# Reading an antibody interface on a Methanothrix protein

A glutamate stands out in the site studied here: it sits on a helix near two phenylalanines, and three residues of the starting antibody converge on it. The target is a CMP/dCMP-type deaminase domain-containing protein from Methanothrix, possibly just one domain of it. All structures and binding outcomes are computed, not measured, and may be mistaken.

Target: MATTKEQDRNLRDAAEELFGYSPCLHCRNFIKDVYAEGVHCRAFTDIDIPEEIFFGRNLHKDPYPGDHGIQFDPED

Starting antibody Fv: VH: EVQLVESGGGVVQPGGSLRLSCVASGFPFGHYMMNWVRQAPGKGLEWVAFVTSDDEEKYYAESVRGRFTISRDDSKNTVFLQMDSLRPEDTAIYYCAKDIVFVTVSGVTLTFKHWGQGTLVTVSS VL: QSALTQPASVSGSPGQSITISCTGTSSDIIGKNYVSWYRQHPGEAPKAIIFDDSKRLSGISNRFSGSKFGNTASLTISGLQAEDEADYYCAAPNPNSPTLFGGGTKVTVL

Numbering is sequential along each chain. Binder residues carry VH or VL; all others belong to the target. Each candidate is built on and compared with the working design, the best so far, which changes only where stated.

## VH V101->I + VL S58->A

Problem. After these replacements, is the binder predicted to attach better?

Solution. Yes, it attaches better in the model and becomes the working design. In CDR-H3, VH I101 keeps valine's contacts with F54 and F55, reaches V39 and E51, and gains a backbone hydrogen bond with G38. VL A58 gives up serine's hydrogen bonds to E37. Fuller hydrophobic packing plausibly outweighs that loss, though neither replacement is tested alone.

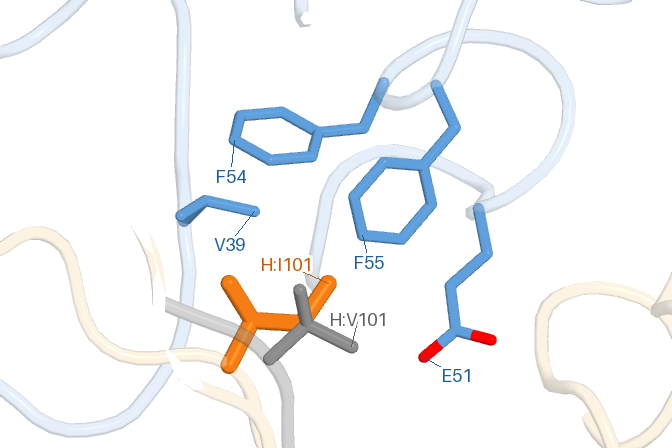
VH V101->I beside V39, E51, F54 and F55, with the old side chain gray, the new orange and the target blue. Each close-up shows one of several predicted models, with close polar atoms joined by dashes; the text counts only contacts that most of the models share.

## VH Y32->E + VH D54->E + VH Y59->R + VH T104->S

Problem. Does this set cost any predicted binding?

Solution. Yes, a great deal, and no reliable pose emerges. VH E32 puts an acid where tyrosine hydrogen-bonds to D48, and VH R59 puts a charge where a ring lies against L11, A14 and L18. Either could hurt, as could disturbing VH D54 at R57 or VH T104 at Y35.

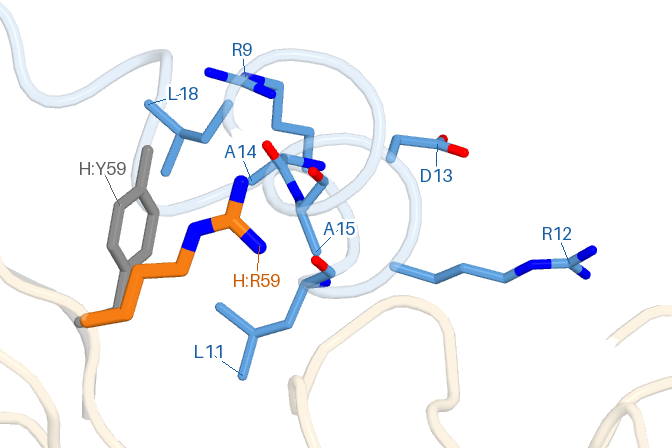
VH Y59->R overlaid on the earlier pose, near L11, A14 and L18.

## VH K113->N

Problem. What is the verdict on this replacement?

Solution. Strongly unfavourable: predicted binding is far weaker, and the pose is uncertain. VH K113 in CDR-H3 forms a salt bridge with E37 on a target loop. Asparagine is shorter and neutral, so losing that pairing is the likely cause.

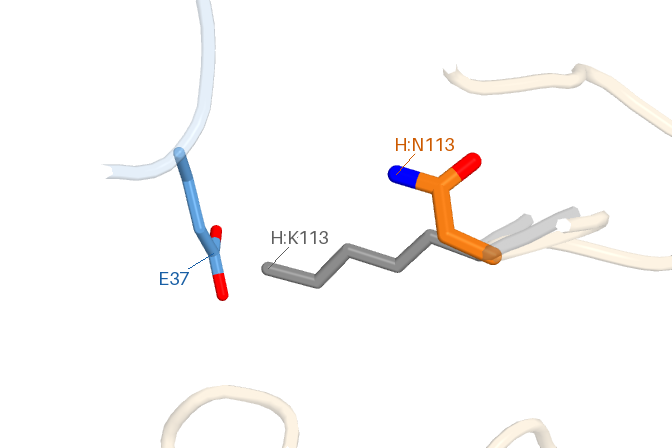
VH K113->N overlaid on the earlier pose, with E37.

## VH M33->R + VH D54->E

Problem. Consider this pair. Does it raise, lower or preserve predicted binding?

Solution. It lowers it. VH R33 trades methionine's contact with F19 for packing on F55 and a salt bridge with E51, but VH E54 loses aspartate's bridge to R57. The binder shifts, and VH H31 loses its backbone bond with E51. The new charge pair apparently cannot repay these losses.

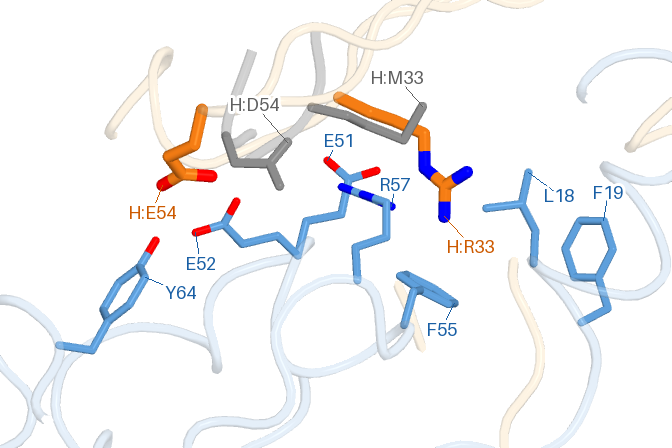
VH M33->R + VH D54->E among F19, E51, E52, F55 and R57.

## VH I101->R + VL L57->Y

Problem. Is the binder expected to attach better with these replacements?

Solution. No, it is expected to attach far less well, and no dependable pose is found. VL L57 only grazes E37, whereas VH I101 nestles against V39, F54 and F55. A bulky charge in that oily patch is the likelier culprit.

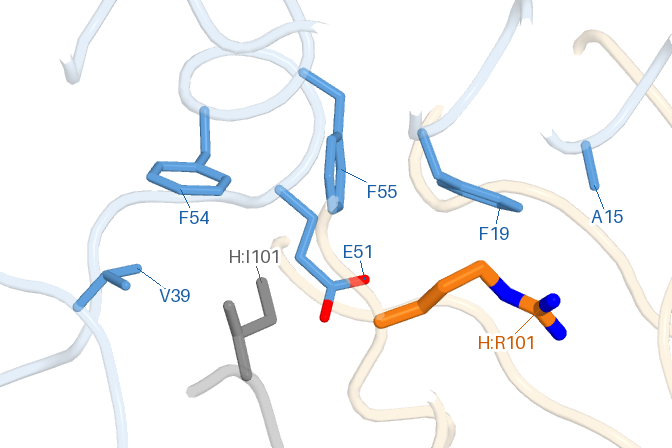
VH I101->R overlaid on the earlier pose, near V39, E51, F54 and F55.

## VH D99->Y

Problem. Does this replacement cost anything in modelled binding?

Solution. No, it gains modelled binding and becomes the working design. VH D99 in CDR-H3 sits close to the likewise negative E51. Tyrosine makes no lasting contact here, so the benefit probably comes from relieving repulsion.

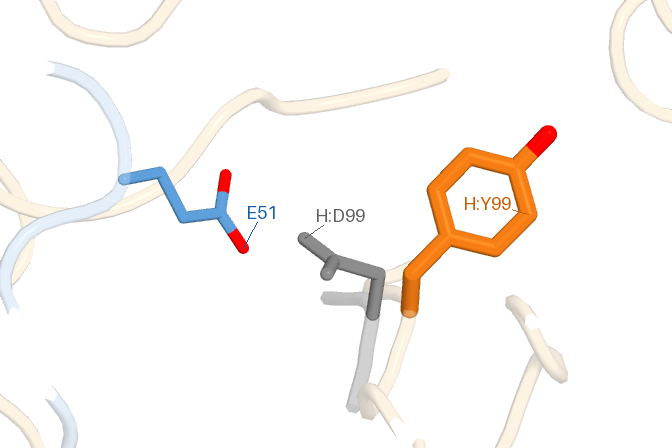
VH D99->Y beside E51.

## VH F50->N + VH E56->Q + VL A58->G + VL P98->D

Problem. What is the verdict on this set?

Solution. Very unfavourable, with much weaker predicted binding. VH N50 loses phenylalanine's packing on L18, VL D98 loses proline's faint touch on F19, and the binder moves. VL G58 adds a backbone bond to E37, while VH position 56 stays out of contact. Polar groups probably suit this hydrophobic helix poorly.

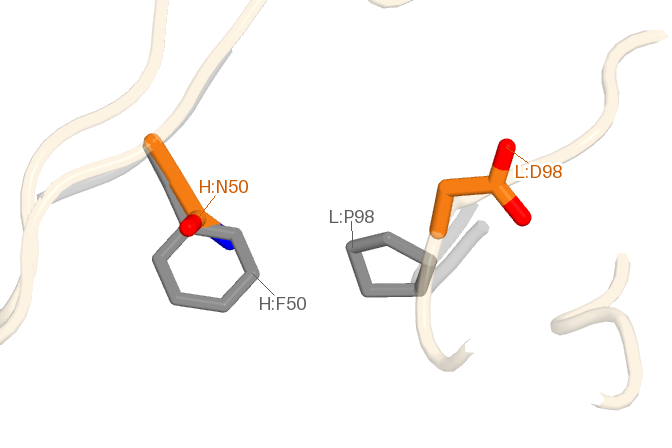
VH F50->N + VL P98->D, with the old binder overlaid on the new pose and no target residue near enough to draw.

## VH H31->Y + VH M33->S

Problem. Consider these CDR-H1 replacements. Does predicted binding rise, fall or hold?

Solution. It falls. VH Y31 extends histidine's contact with P50 to I47 and Y64, and VH S33 exchanges packing on F55 for another hydrogen bond to E51. However, VH I101 slips off E51 and VH S53 loses its bond to E52. The contacts do not settle which replacement is responsible.

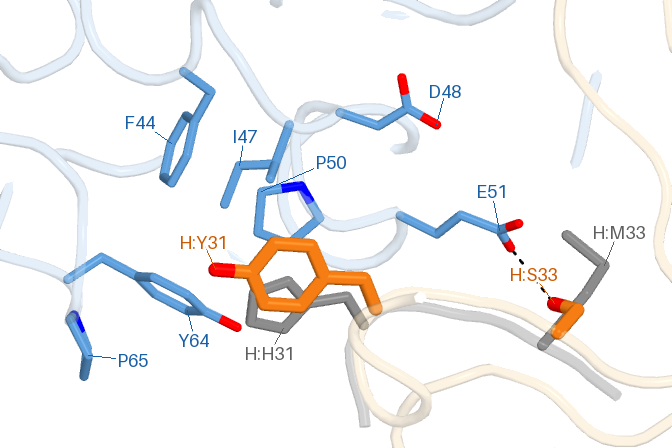
VH H31->Y + VH M33->S near I47, P50, E51 and Y64.

## VH Y32->D + VH I101->N + VL K55->W + VL A58->R

Problem. Does the modelled binder attach better after these replacements?

Solution. No, the prediction is far worse, with no trustworthy pose. VH D32 would face the acidic D48, and VH N101 would bring a polar group to F54 and F55. Both look mismatched, but the bulkier VL residues, where the originals touch Y35 and E37, may share the blame.

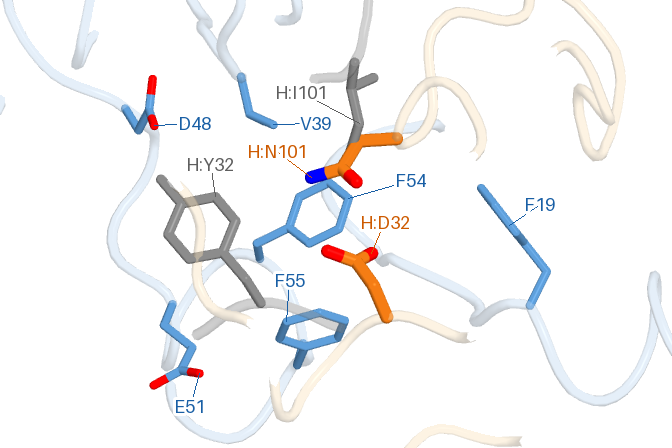
VH I101->N + VH Y32->D with V39, D48, E51, F54 and F55.

## VH D54->E + VL Y34->S

Problem. Does this pair cost any predicted binding?

Solution. Yes, predicted binding is lost. VL position 34 has no stable contact either way. In CDR-H2, VH E54 loses the bridge to R57 yet remains near the negative E52. Although VH D55 takes over the bridge, the shorter acid seems to fit position 54 better.

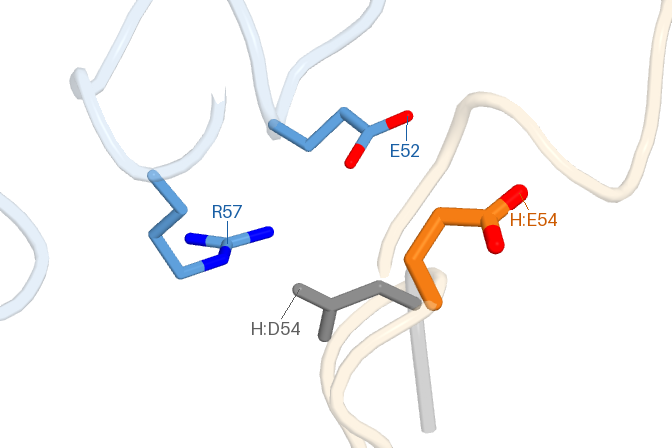
VH D54->E with E52 and R57.

## VH S53->G + VH I101->Y

Problem. What is the verdict on this pair?

Solution. Sharply unfavourable in the prediction. VH Y101 keeps G38, V39 and F55 but loses E51 and F54, suggesting that a flat ring fits less well than branched isoleucine. VH G53 also swaps serine's bond to the E52 backbone for a backbone bond to E51.

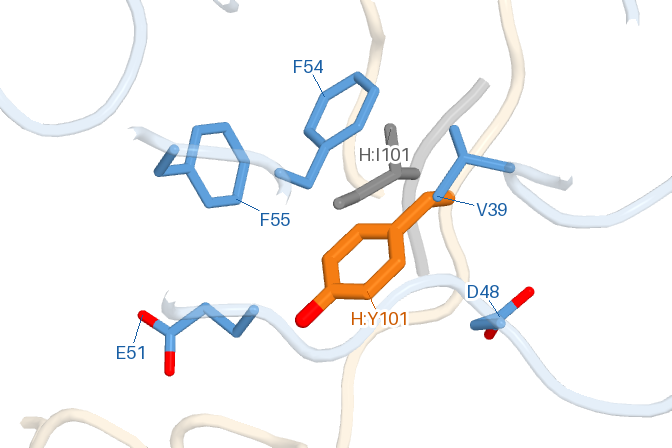
VH I101->Y among V39, E51, F54 and F55.

## VH H31->Y

Problem. Consider this replacement alone. Does it raise, lower or preserve computed binding?

Solution. It lowers it greatly. Tyrosine keeps histidine's contacts and adds F44, I47, Y64 and a bond to the P65 backbone. Meanwhile VH Y32 and VH I101 lose their packing on E51, and VH D54 its packing on R57. The larger ring may win peripheral contacts at the expense of central ones.

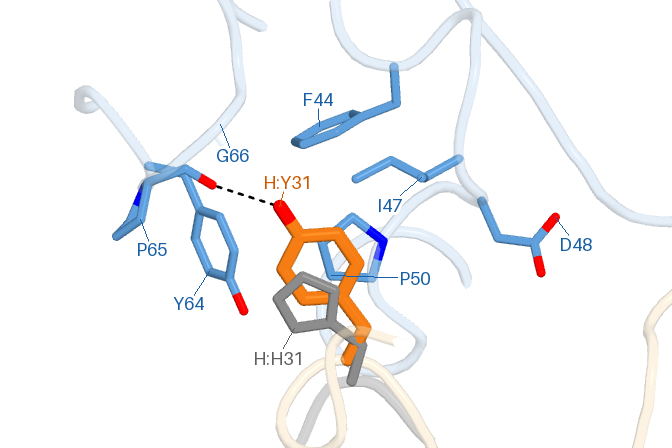
VH H31->Y near F44, I47, P50, Y64 and P65.

## VH M33->S + VH E56->S + VH V103->F + VH V105->L

Problem. With this set, is the binder predicted to attach better?

Solution. Yes, it attaches better in the model and becomes the working design. VH F103 keeps L25 and the backbone bond with Y35 while reaching F30, K32 and V34. VH L105 settles against V34 and Y35, which valine only brushes. VH S33 leaves F55, and both it and VH Y99 hydrogen-bond to E51 through their side chains. VH S56 skims R57. Broader packing and a better-paired E51 may both help.

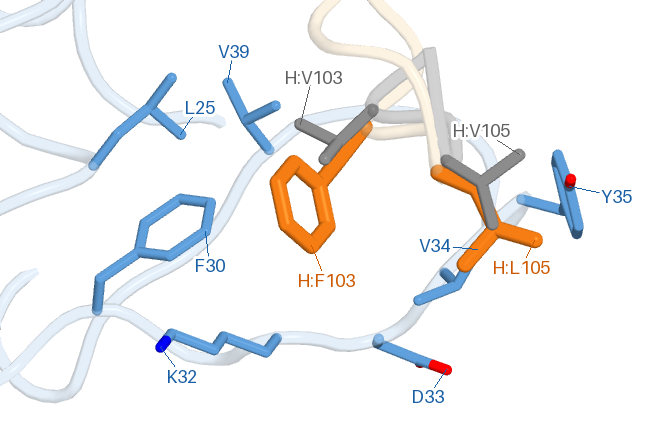
VH V103->F + VH V105->L against L25, F30, K32, V34 and Y35.

## VH F50->L + VH S53->F + VH F103->A + VH T104->I

Problem. Is there a cost in predicted binding?

Solution. Yes, a large one, and the pose shifts. VH L50 loses L18 and F19, VH A103 retains only F30, and VH I104 leaves Y35. VH F53 replaces a hydrogen bond to R57 with packing among charged residues. Removing two well-seated rings probably contributes.

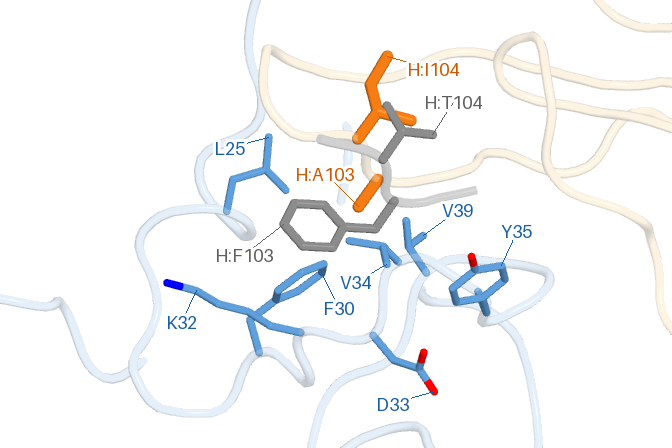
VH F103->A + VH T104->I near L25, F30, V34 and Y35.

## VH I101->K + VL P95->I

Problem. What is the verdict here?

Solution. Unfavourable, with weaker predicted binding. VH K101 keeps most of isoleucine's contacts and forms a salt bridge with E51, while VL I95 engages R12 more closely than proline does. But VH Y99 loses E51, so lysine may merely displace a good partner while bringing charge to a hydrophobic patch.

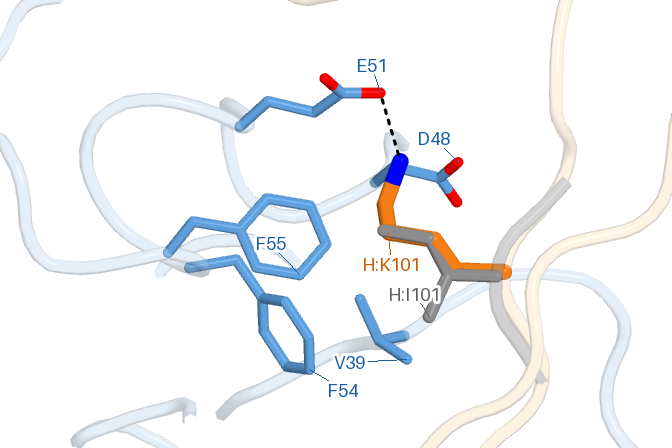
VH I101->K with V39, E51, F54 and F55.

## VH T52->D + VH F103->V

Problem. Consider this pair. Does it raise, lower or preserve modelled binding?

Solution. It lowers it steeply. VH D52 hardly reaches R57, which threonine rests against, despite their opposite charges. VH V103 gains V39 but loses K32, V34 and the Y35 backbone bond as the binder shifts. Valine makes that bond in earlier designs, so the smaller side chain may not be the whole explanation.

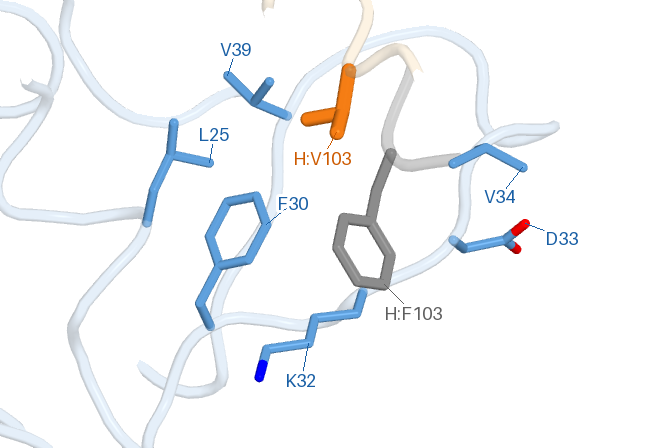
VH F103->V near L25, F30, K32, V34 and V39.

## VH T104->S + VH L110->P

Problem. Is attachment expected to improve with these CDR-H3 replacements?

Solution. No, it is expected to weaken. The two positions still touch Y35 and F19 respectively, but VH F50 loses F19 and VH Y99 loses E51. Proline may strain the loop, though the local contacts show no clear cause.

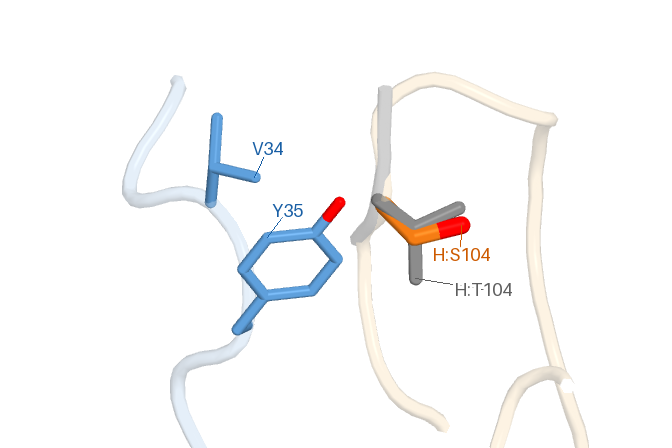
VH T104->S beside V34 and Y35.

## VH F103->W

Problem. Does this replacement cost any predicted binding?

Solution. Yes, predicted binding drops. Tryptophan keeps phenylalanine's packing partners and adds D33, but loses the backbone bond with Y35. The larger ring probably pushes the loop out of register.

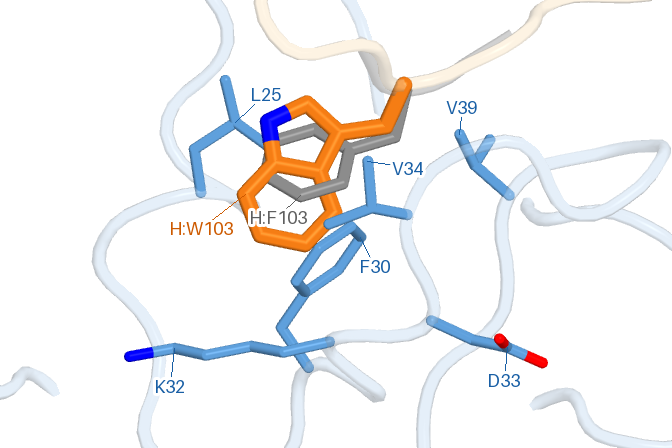
VH F103->W among L25, F30, K32, D33 and V34.

## What the target wants

The best design combines VH M33->S + VH E56->S + VH D99->Y + VH V101->I + VH V103->F + VH V105->L + VL S58->A. It is predicted to bind far better than the start, with a confidently modelled interface.

Final design: VH: EVQLVESGGGVVQPGGSLRLSCVASGFPFGHYSMNWVRQAPGKGLEWVAFVTSDDSEKYYAESVRGRFTISRDDSKNTVFLQMDSLRPEDTAIYYCAKYIIFFTLSGVTLTFKHWGQGTLVTVSS VL: QSALTQPASVSGSPGQSITISCTGTSSDIIGKNYVSWYRQHPGEAPKAIIFDDSKRLAGISNRFSGSKFGNTASLTISGLQAEDEADYYCAAPNPNSPTLFGGGTKVTVL

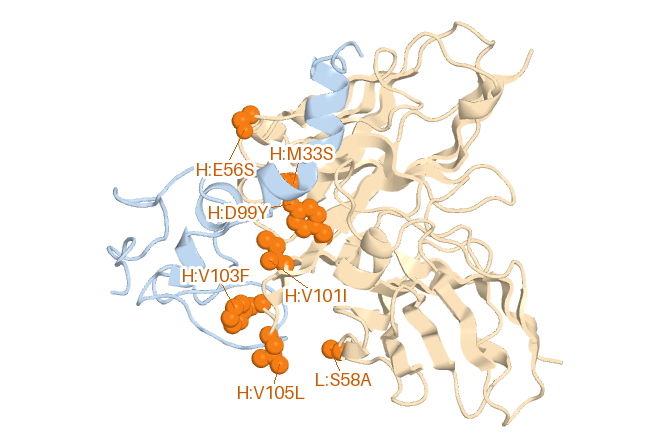
The final complex, with the target pale blue, the binder pale orange and the changed side chains as orange spheres.

The predictions favor a well-fitted hydrophobic CDR-H3: VH I101 against V39, F54 and F55, VH F103 against L25, F30 and V34, and VH L105 beside Y35, with backbone bonds to G38 and Y35 intact. The aromatic VH F50 and VH Y59 cover L18, and VH Y32 hydrogen-bonds to D48. E51 appears best served by neutral hydroxyls, as on VH S33 and VH Y99. The charge pairs to keep are VH K113 with E37 and, less certainly, VH D54 with R57.

The predictions disfavor an acid at VH 99, tyrosine at VH 31 and tryptophan at VH 103. On evidence from combined replacements, they also disfavor acids at VH 32, a longer acid at VH 54, and charged, polar or aromatic substitutes at VH 101. Extra contacts seem to help only when the existing fit survives.